# Designing a minibinder for NusB

The target is the transcription antitermination protein NusB from Alphaproteobacteria.

Target sequence: MSVGAKPGRAANGPNPRASARTLADTPRGAARLGAVQALYQIELSGGSPELILQEFLEHRLDEAIDGLSLGRADRALLGDLVEGVAAESASLDDMLAAVLAEDWPVERLETLLRVILRAGAYELGYRPEIPARATITEYVNLAQAFFDGKEPGMANGVLDHLAHSLRPEEFEDQDRKPDGPGGG

Starting binder sequence: MKKFKKKNFSVSDILAEMYKINPGDLSFDEMLNFIFRYALARMNSKDPDDYESMEEFYEKFKKYLKKKKKK

Predicted structure:
Amino acid sequence: MSVGAKPGRAANGPNPRASARTLADTPRGAARLGAVQALYQIELSGGSPELILQEFLEHRLDEAIDGLSLGRADRALLGDLVEGVAAESASLDDMLAAVLAEDWPVERLETLLRVILRAGAYELGYRPEIPARATITEYVNLAQAFFDGKEPGMANGVLDHLAHSLRPEEFEDQDRKPDGPGGG
Amino acid sequence: MKKFKKKNFSVSDILAEMYKINPGDLSFDEMLNFIFRYALARMNSKDPDDYESMEEFYEKFKKYLKKKKKK
Repeated sequence: MSVGAKPGRAANGPNPRASARTLADTPRGAARLGAVQALYQIELSGGSPELILQEFLEHRLDEAIDGLSLGRADRALLGDLVEGVAAESASLDDMLAAVLAEDWPVERLETLLRVILRAGAYELGYRPEIPARATITEYVNLAQAFFDGKEPGMANGVLDHLAHSLRPEEFEDQDRKPDGPGGG
Repeated sequence: MKKFKKKNFSVSDILAEMYKINPGDLSFDEMLNFIFRYALARMNSKDPDDYESMEEFYEKFKKYLKKKKKK
């Protein structure tokens, strides 16, 4: 358990001694995948966000299949994503609509893609302590896990556009001051 | 929608197919869990052209559920 896992969990049990790292092995990555799963379930079933989140926190995250689990999920981030996206979905859809092409209204998006985009937009808008580039990368990687077509590229464009709009200062991080470390 | 079969990996198409083949074998929640666990396995694959088929992974998933029941 002290070392990373090998690719594919060659040894028996949940924690091989060597590893290739995946999204699920980081606390935030696991939280994002778990949150997207919960939000998708809410969207499709109309079930209670509170009950679904509780099932994830009490049982779902610790399930290991073929040695892979979401047990390392950052529970605070997971809870914030599920509850926040569910509570703010109308506002998040408005933010997405502002950057989507006119021919691609939010309601025409595939349901899981819409959930992924809402979660990314929520993080960009409500979690400023998380770098925008990290958020974009993680949600595009999630889209890549579920979509083989144009959807990951669209997700990247949408979230990047939104990030530039919401956090312009992060994209000005290359302040071209003449007095950089060497000169000054 | 059905034009996604080869080029797009669509969760909605997978759910529809599972419903036709195995109605009642898995709860709705476990069908979603299966799909997300398969997505996790695909993300963990180092060769995108040689990853496990959904049917092969489903057999592993069923074994997991059997062990979970403790029967």

All structures and outcomes here come from computation, not measurement.

## The binder's second helix and its surroundings

Binder Phe36 nestles among target Leu33, Val36, Gln37, Tyr40, Leu112 and Phe146. Is the effect of Phe36Leu on affinity positive, negative or null? Strongly negative, by prediction. No reliable bound arrangement emerges, suggesting that leucine cannot fill this largely hydrophobic pocket. The starting design remains the parent, the best design so far, on which each trial builds.

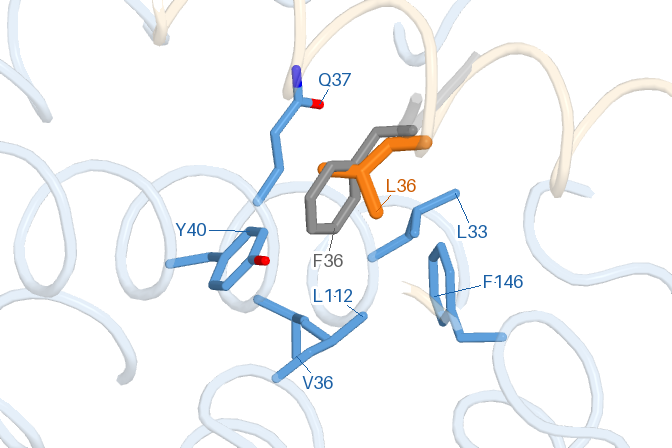
Phe36Leu, with the old side chain gray, the new one orange, and target residues including Tyr40 and Phe146 blue. The close-ups each come from a single predicted structure, whose polar contacts are dashed; the text counts only contacts that most of the models share.

Weaker or stronger: the binder with Lys7Phe, Asn33Ala and Ile35Phe? In the parent, Lys7 grazes target Asp148, Ile35 grazes target Phe146, and Asn33 hydrogen-bonds to target Gln37 and Glu63 beside Arg60. Neither: predicted affinity is similar, so the parent stays. Binder Ala33 loses those bonds while Phe35 settles against target Phe146, so gains and losses may cancel.

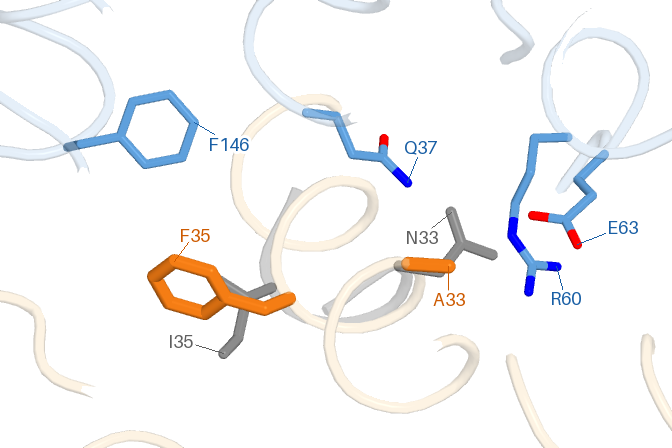
Asn33Ala and Ile35Phe with target Gln37, Arg60, Glu63 and Phe146.

Is Asn33Tyr with Lys68Arg worth synthesizing for tighter binding? It replaces that same asparagine and a lysine salt-bridged to target Glu63. No, predicted binding is far worse. The variant finds no convincing placement. Tyrosine may be too bulky, though either substitution could be responsible.

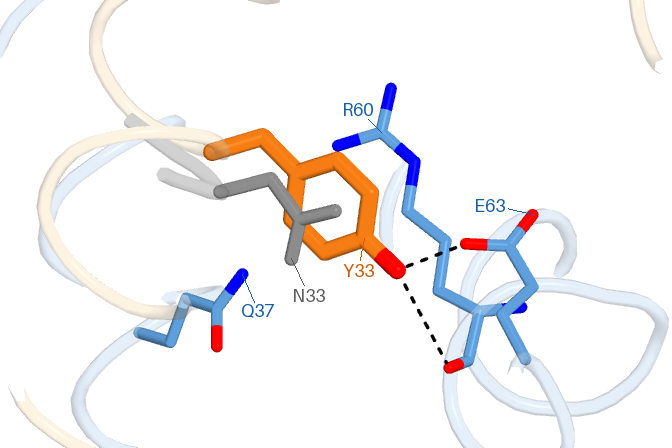
Asn33Tyr with target Gln37, Arg60 and Glu63.

Binder Leu32 rests against target Tyr40 and Gln41. Can I order Leu32Ile without worrying about losing binding? Yes, binding is predicted to improve, and this becomes the parent. Isoleucine keeps both contacts and also meets target Leu44. Its branching near the backbone may suit this surface better.

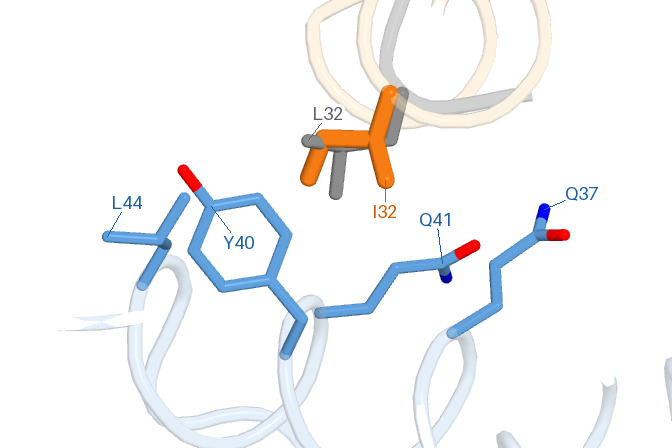
Leu32Ile with target Tyr40, Gln41 and Leu44.

Binder Asn44 touches target Thr22 and hydrogen-bonds to the backbone of target Leu23. Does Asn44Tyr make a tighter or looser binder than the parent? Looser, as modelled. Tyrosine reaches target Arg21, Ala24 and Leu68 and bonds to Asp25, which apparently cannot make up for the lost backbone bond.

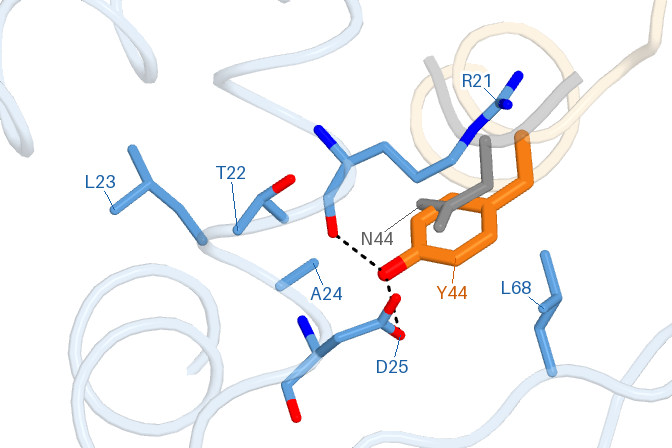
Asn44Tyr with target Arg21, Leu23, Asp25 and Leu68.

Binder Leu40 lies against target Leu33 and Leu68. Is the effect of Leu40Val positive, negative or null? About null for predicted affinity, so the parent stays. Valine retains only target Leu33, suggesting that the longer reach is dispensable.

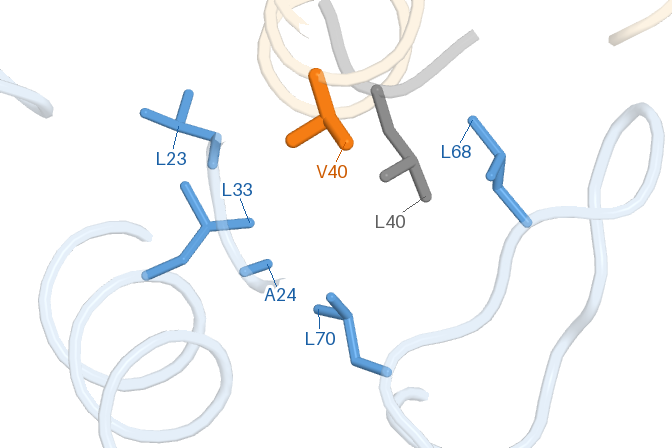
Leu40Val with target Leu23, Leu33 and Leu68.

Weaker or stronger: Val11Leu with the reversion Ile32Leu? Binder Val11 contacts target Tyr40, Leu112 and Phe146, while binder Ile32 contacts target Tyr40, Gln41 and Leu44. Weaker, by prediction. Binder Leu11 keeps only target Tyr40, whereas binder Leu32 keeps all its partners. Both lost packing at position 11 and the less favored shape at 32 may contribute.

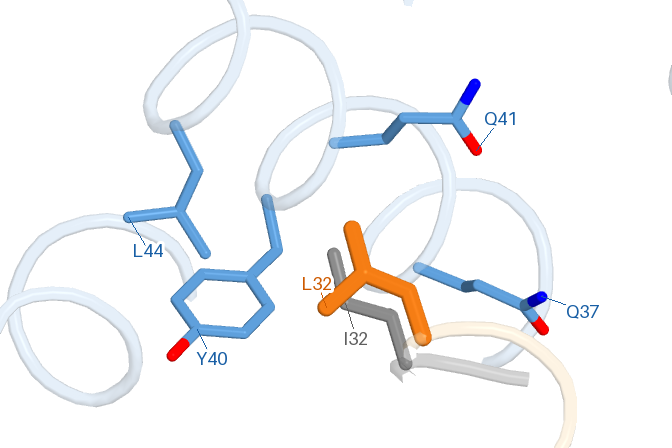
Ile32Leu with target Tyr40, Gln41 and Leu44.

## Around the target's Ile65 loop

Binder Arg42 hydrogen-bonds to the backbone of target Ala145, and binder Phe57 leans on target Ile65. Is Arg42Ser with Phe57Tyr worth making for tighter binding? No, it is expected to bind worse. Tyrosine preserves its contact, but serine has no lasting partner. That loss may matter, though the trial does not separate the substitutions.

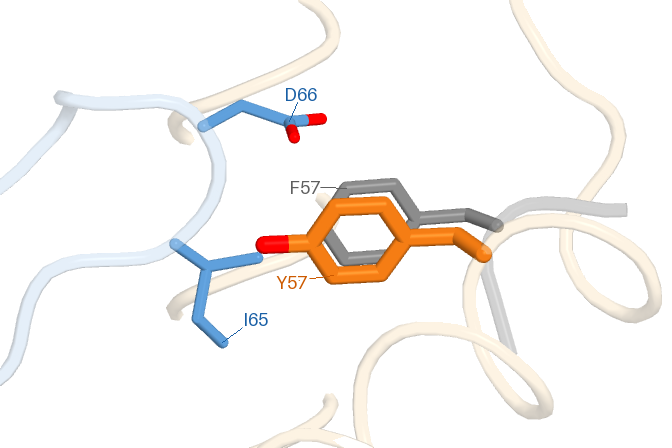
Phe57Tyr with target Ile65 and Asp66.

Can I order Ser10Asn, Asp29Ala and Arg37His together without losing binding? The serine skims target Glu110 and Phe146, the aspartate hydrogen-bonds to target Gln41, and the arginine bonds to the target backbone at Arg60, Glu63 and Leu68. Yes, predicted binding holds steady, and the parent stays. Those bonds vanish, but histidine still rests on target Glu63 and Ile65, so packing may matter more here.

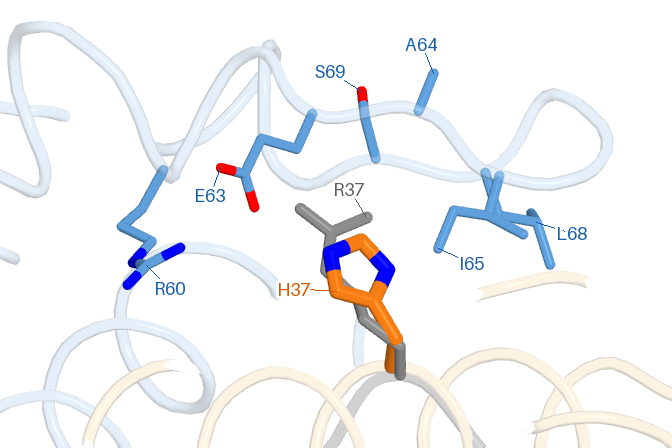
Arg37His with target Arg60, Glu63, Ile65 and Leu68.

Is the variant with Phe9Tyr, Leu15Ile and Lys60Leu tighter or looser than the parent? Binder Phe9 and Leu15 only brush the target, while Lys60 forms a salt bridge with target Asp66. Looser, as computed. None of the new residues holds a contact, and the binder shifts. Losing the charge pair is one plausible cause.

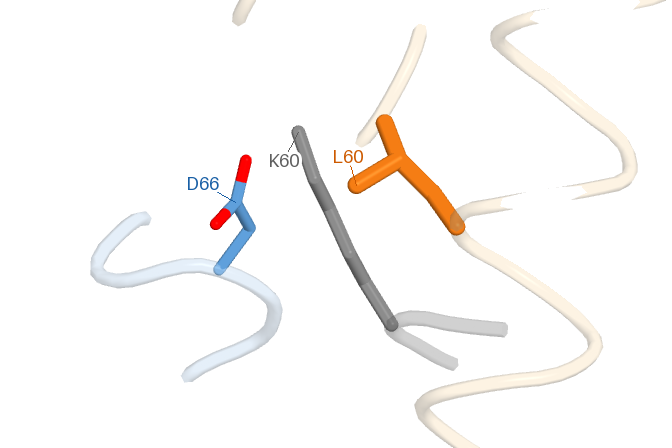
Lys60Leu with target Asp66.

Binder Ala41 just reaches target Leu68. Is the effect of Ala41Pro positive, negative or null? Predicted affinity falls sharply. Proline makes no stable contact, and the binder moves, shedding interactions elsewhere. Lacking a backbone amide hydrogen, proline probably distorts the second helix.

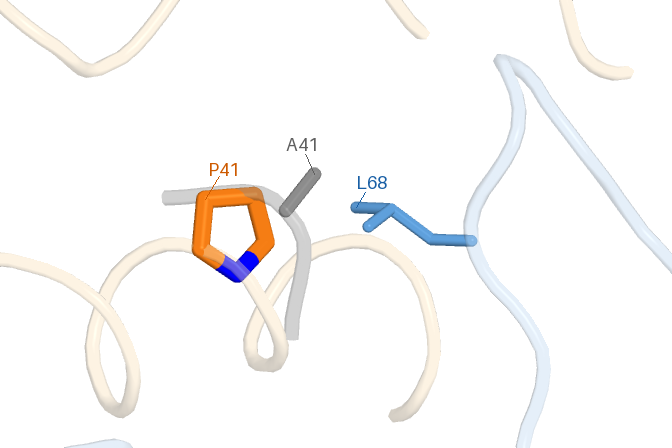
Ala41Pro with target Leu68.

In this parent, Asn33 hydrogen-bonds to target Gln37 and touches target Arg60. Weaker or stronger: the binder with Asn33His? Much weaker, by prediction. Histidine bonds to both, but binder Glu30 loses its salt bridge to target Arg60. Together with the alanine and tyrosine trials, this suggests too little room for a ring.

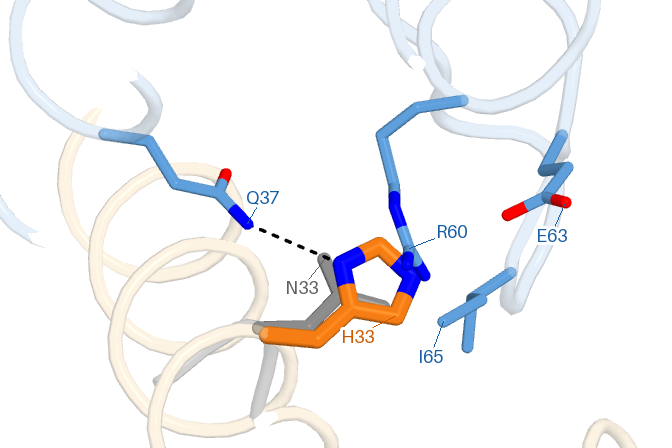
Asn33His with target Gln37, Arg60 and Glu63.

Is a variant with Lys7Leu, Lys46Ile and Phe57Leu worth synthesizing? The lysines have little or no target contact, while the phenylalanine presses on target Ile65. No, modelled binding is far worse. Binder Leu7 and Ile46 make only glancing contacts, Leu57 loses hold of the target, and the binder shifts. An aromatic ring at position 57 may help seat the third helix, though its effect is not isolated.

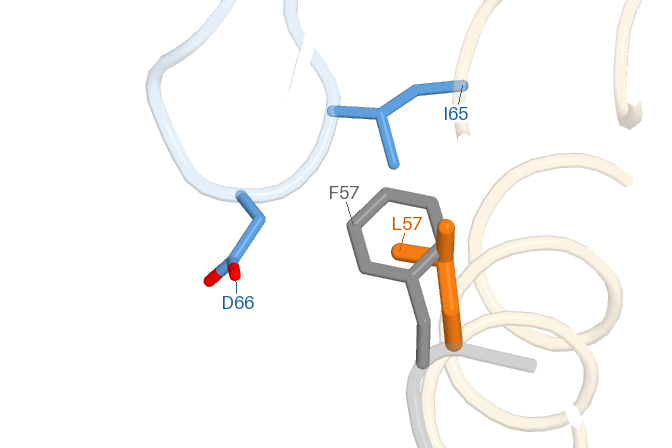
Phe57Leu with target Ile65 and Asp66.

## The target's Phe146 patch and its rim

Can I order Phe9Lys, Asp25Asn and Met43Ala without sacrificing binding? The phenylalanine brushes target Phe146, Phe147 and Asp148, the aspartate has no regular partner, and the methionine lies on target Leu23 and Ala145. Yes, binding is expected to improve, and all three substitutions enter the parent. Binder Ala43 keeps target Leu23, which binder Leu40 now also reaches, while binder Lys9 and Asn25 form no lasting contacts. These contacts do not clearly explain the gain.

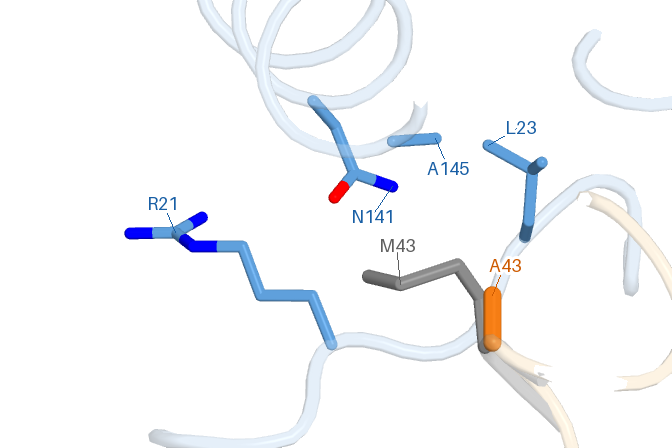
Met43Ala with target Arg21, Leu23 and Ala145.

Binder Phe36 still occupies the pocket lined by target Tyr40, Leu112 and Phe146. Is the Phe36Val variant tighter or looser than the parent? Far looser, by prediction. As with leucine, no dependable complex emerges, probably because the smaller side chain leaves the pocket underfilled.

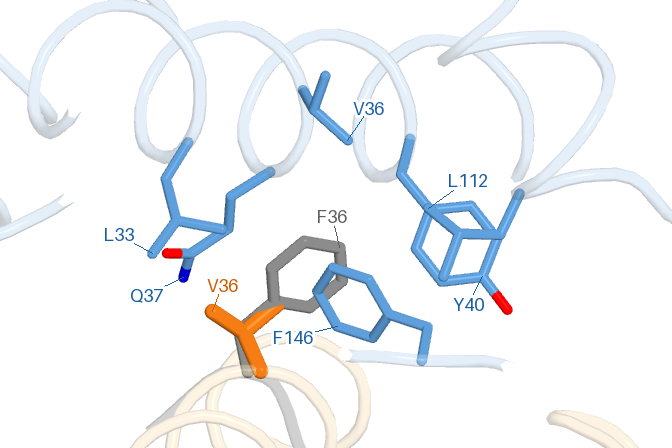
Phe36Val with target Tyr40, Leu112 and Phe146.

Binder Val11 touches target Tyr40, Leu112 and Phe146, and binder Phe28 touches target Leu44. Is the effect of Val11Pro with Phe28Leu positive, negative or null? Positive for predicted affinity, and both are kept. Proline trades target Tyr40 for Glu110 and Phe147, leucine adds target Ser45, and the backbone of binder Ser12 gains a hydrogen bond to target Glu110. Proline often suits the start of a helix and may steady this one, but either substitution could supply the gain.

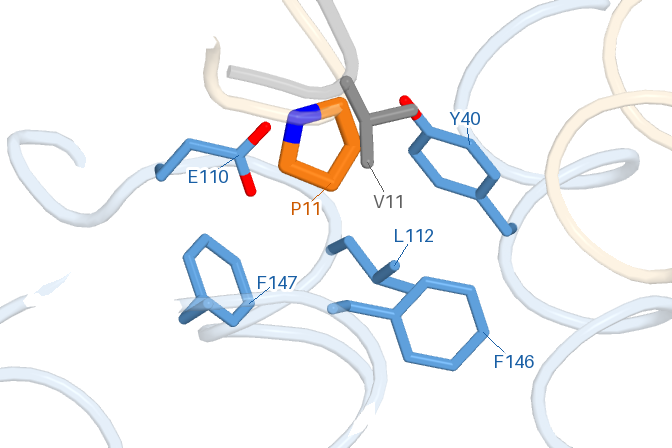
Val11Pro with target Glu110, Leu112, Phe146 and Phe147.

## The whole interface

The best design carries Phe9Lys, Val11Pro, Asp25Asn, Phe28Leu, Leu32Ile and Met43Ala, and is predicted to bind far better than the starting design.

Final binder sequence: MKKFKKKNKSPSDILAEMYKINPGNLSLDEMINFIFRYALARANSKDPDDYESMEEFYEKFKKYLKKKKKK

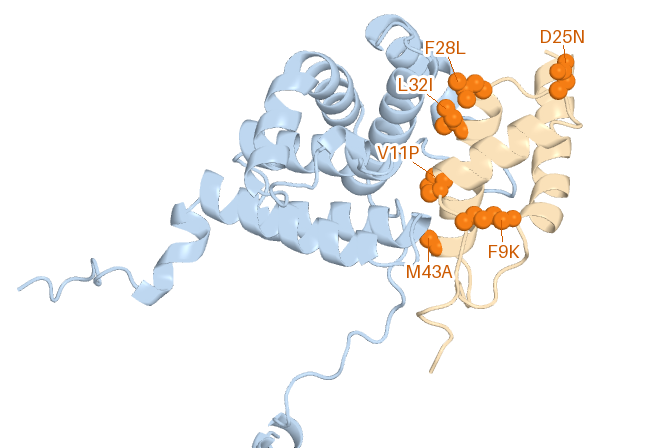
The final complex, with the target pale blue, the binder pale orange and the substituted side chains as orange spheres.

What does NusB want from a binder? The predictions favor a hydrophobic core, with aromatic binder Phe36 filling the central pocket and branched Ile32 against target Tyr40, Gln41 and Leu44. Binder Pro11 and Leu28 are favored as a pair, and smaller side chains are tolerated at positions 40 and 43.

Around that core, they favor compact hydrogen-bonding asparagines at binder positions 33 and 44. Less certainly, since the evidence comes from combined substitutions, they favor binder Phe57 against target Ile65 and a positive charge at position 60 facing target Asp66. They argue against smaller aliphatic residues at binder position 36, rings at 33 or 44 even when these add contacts, and proline at 41 within the second helix.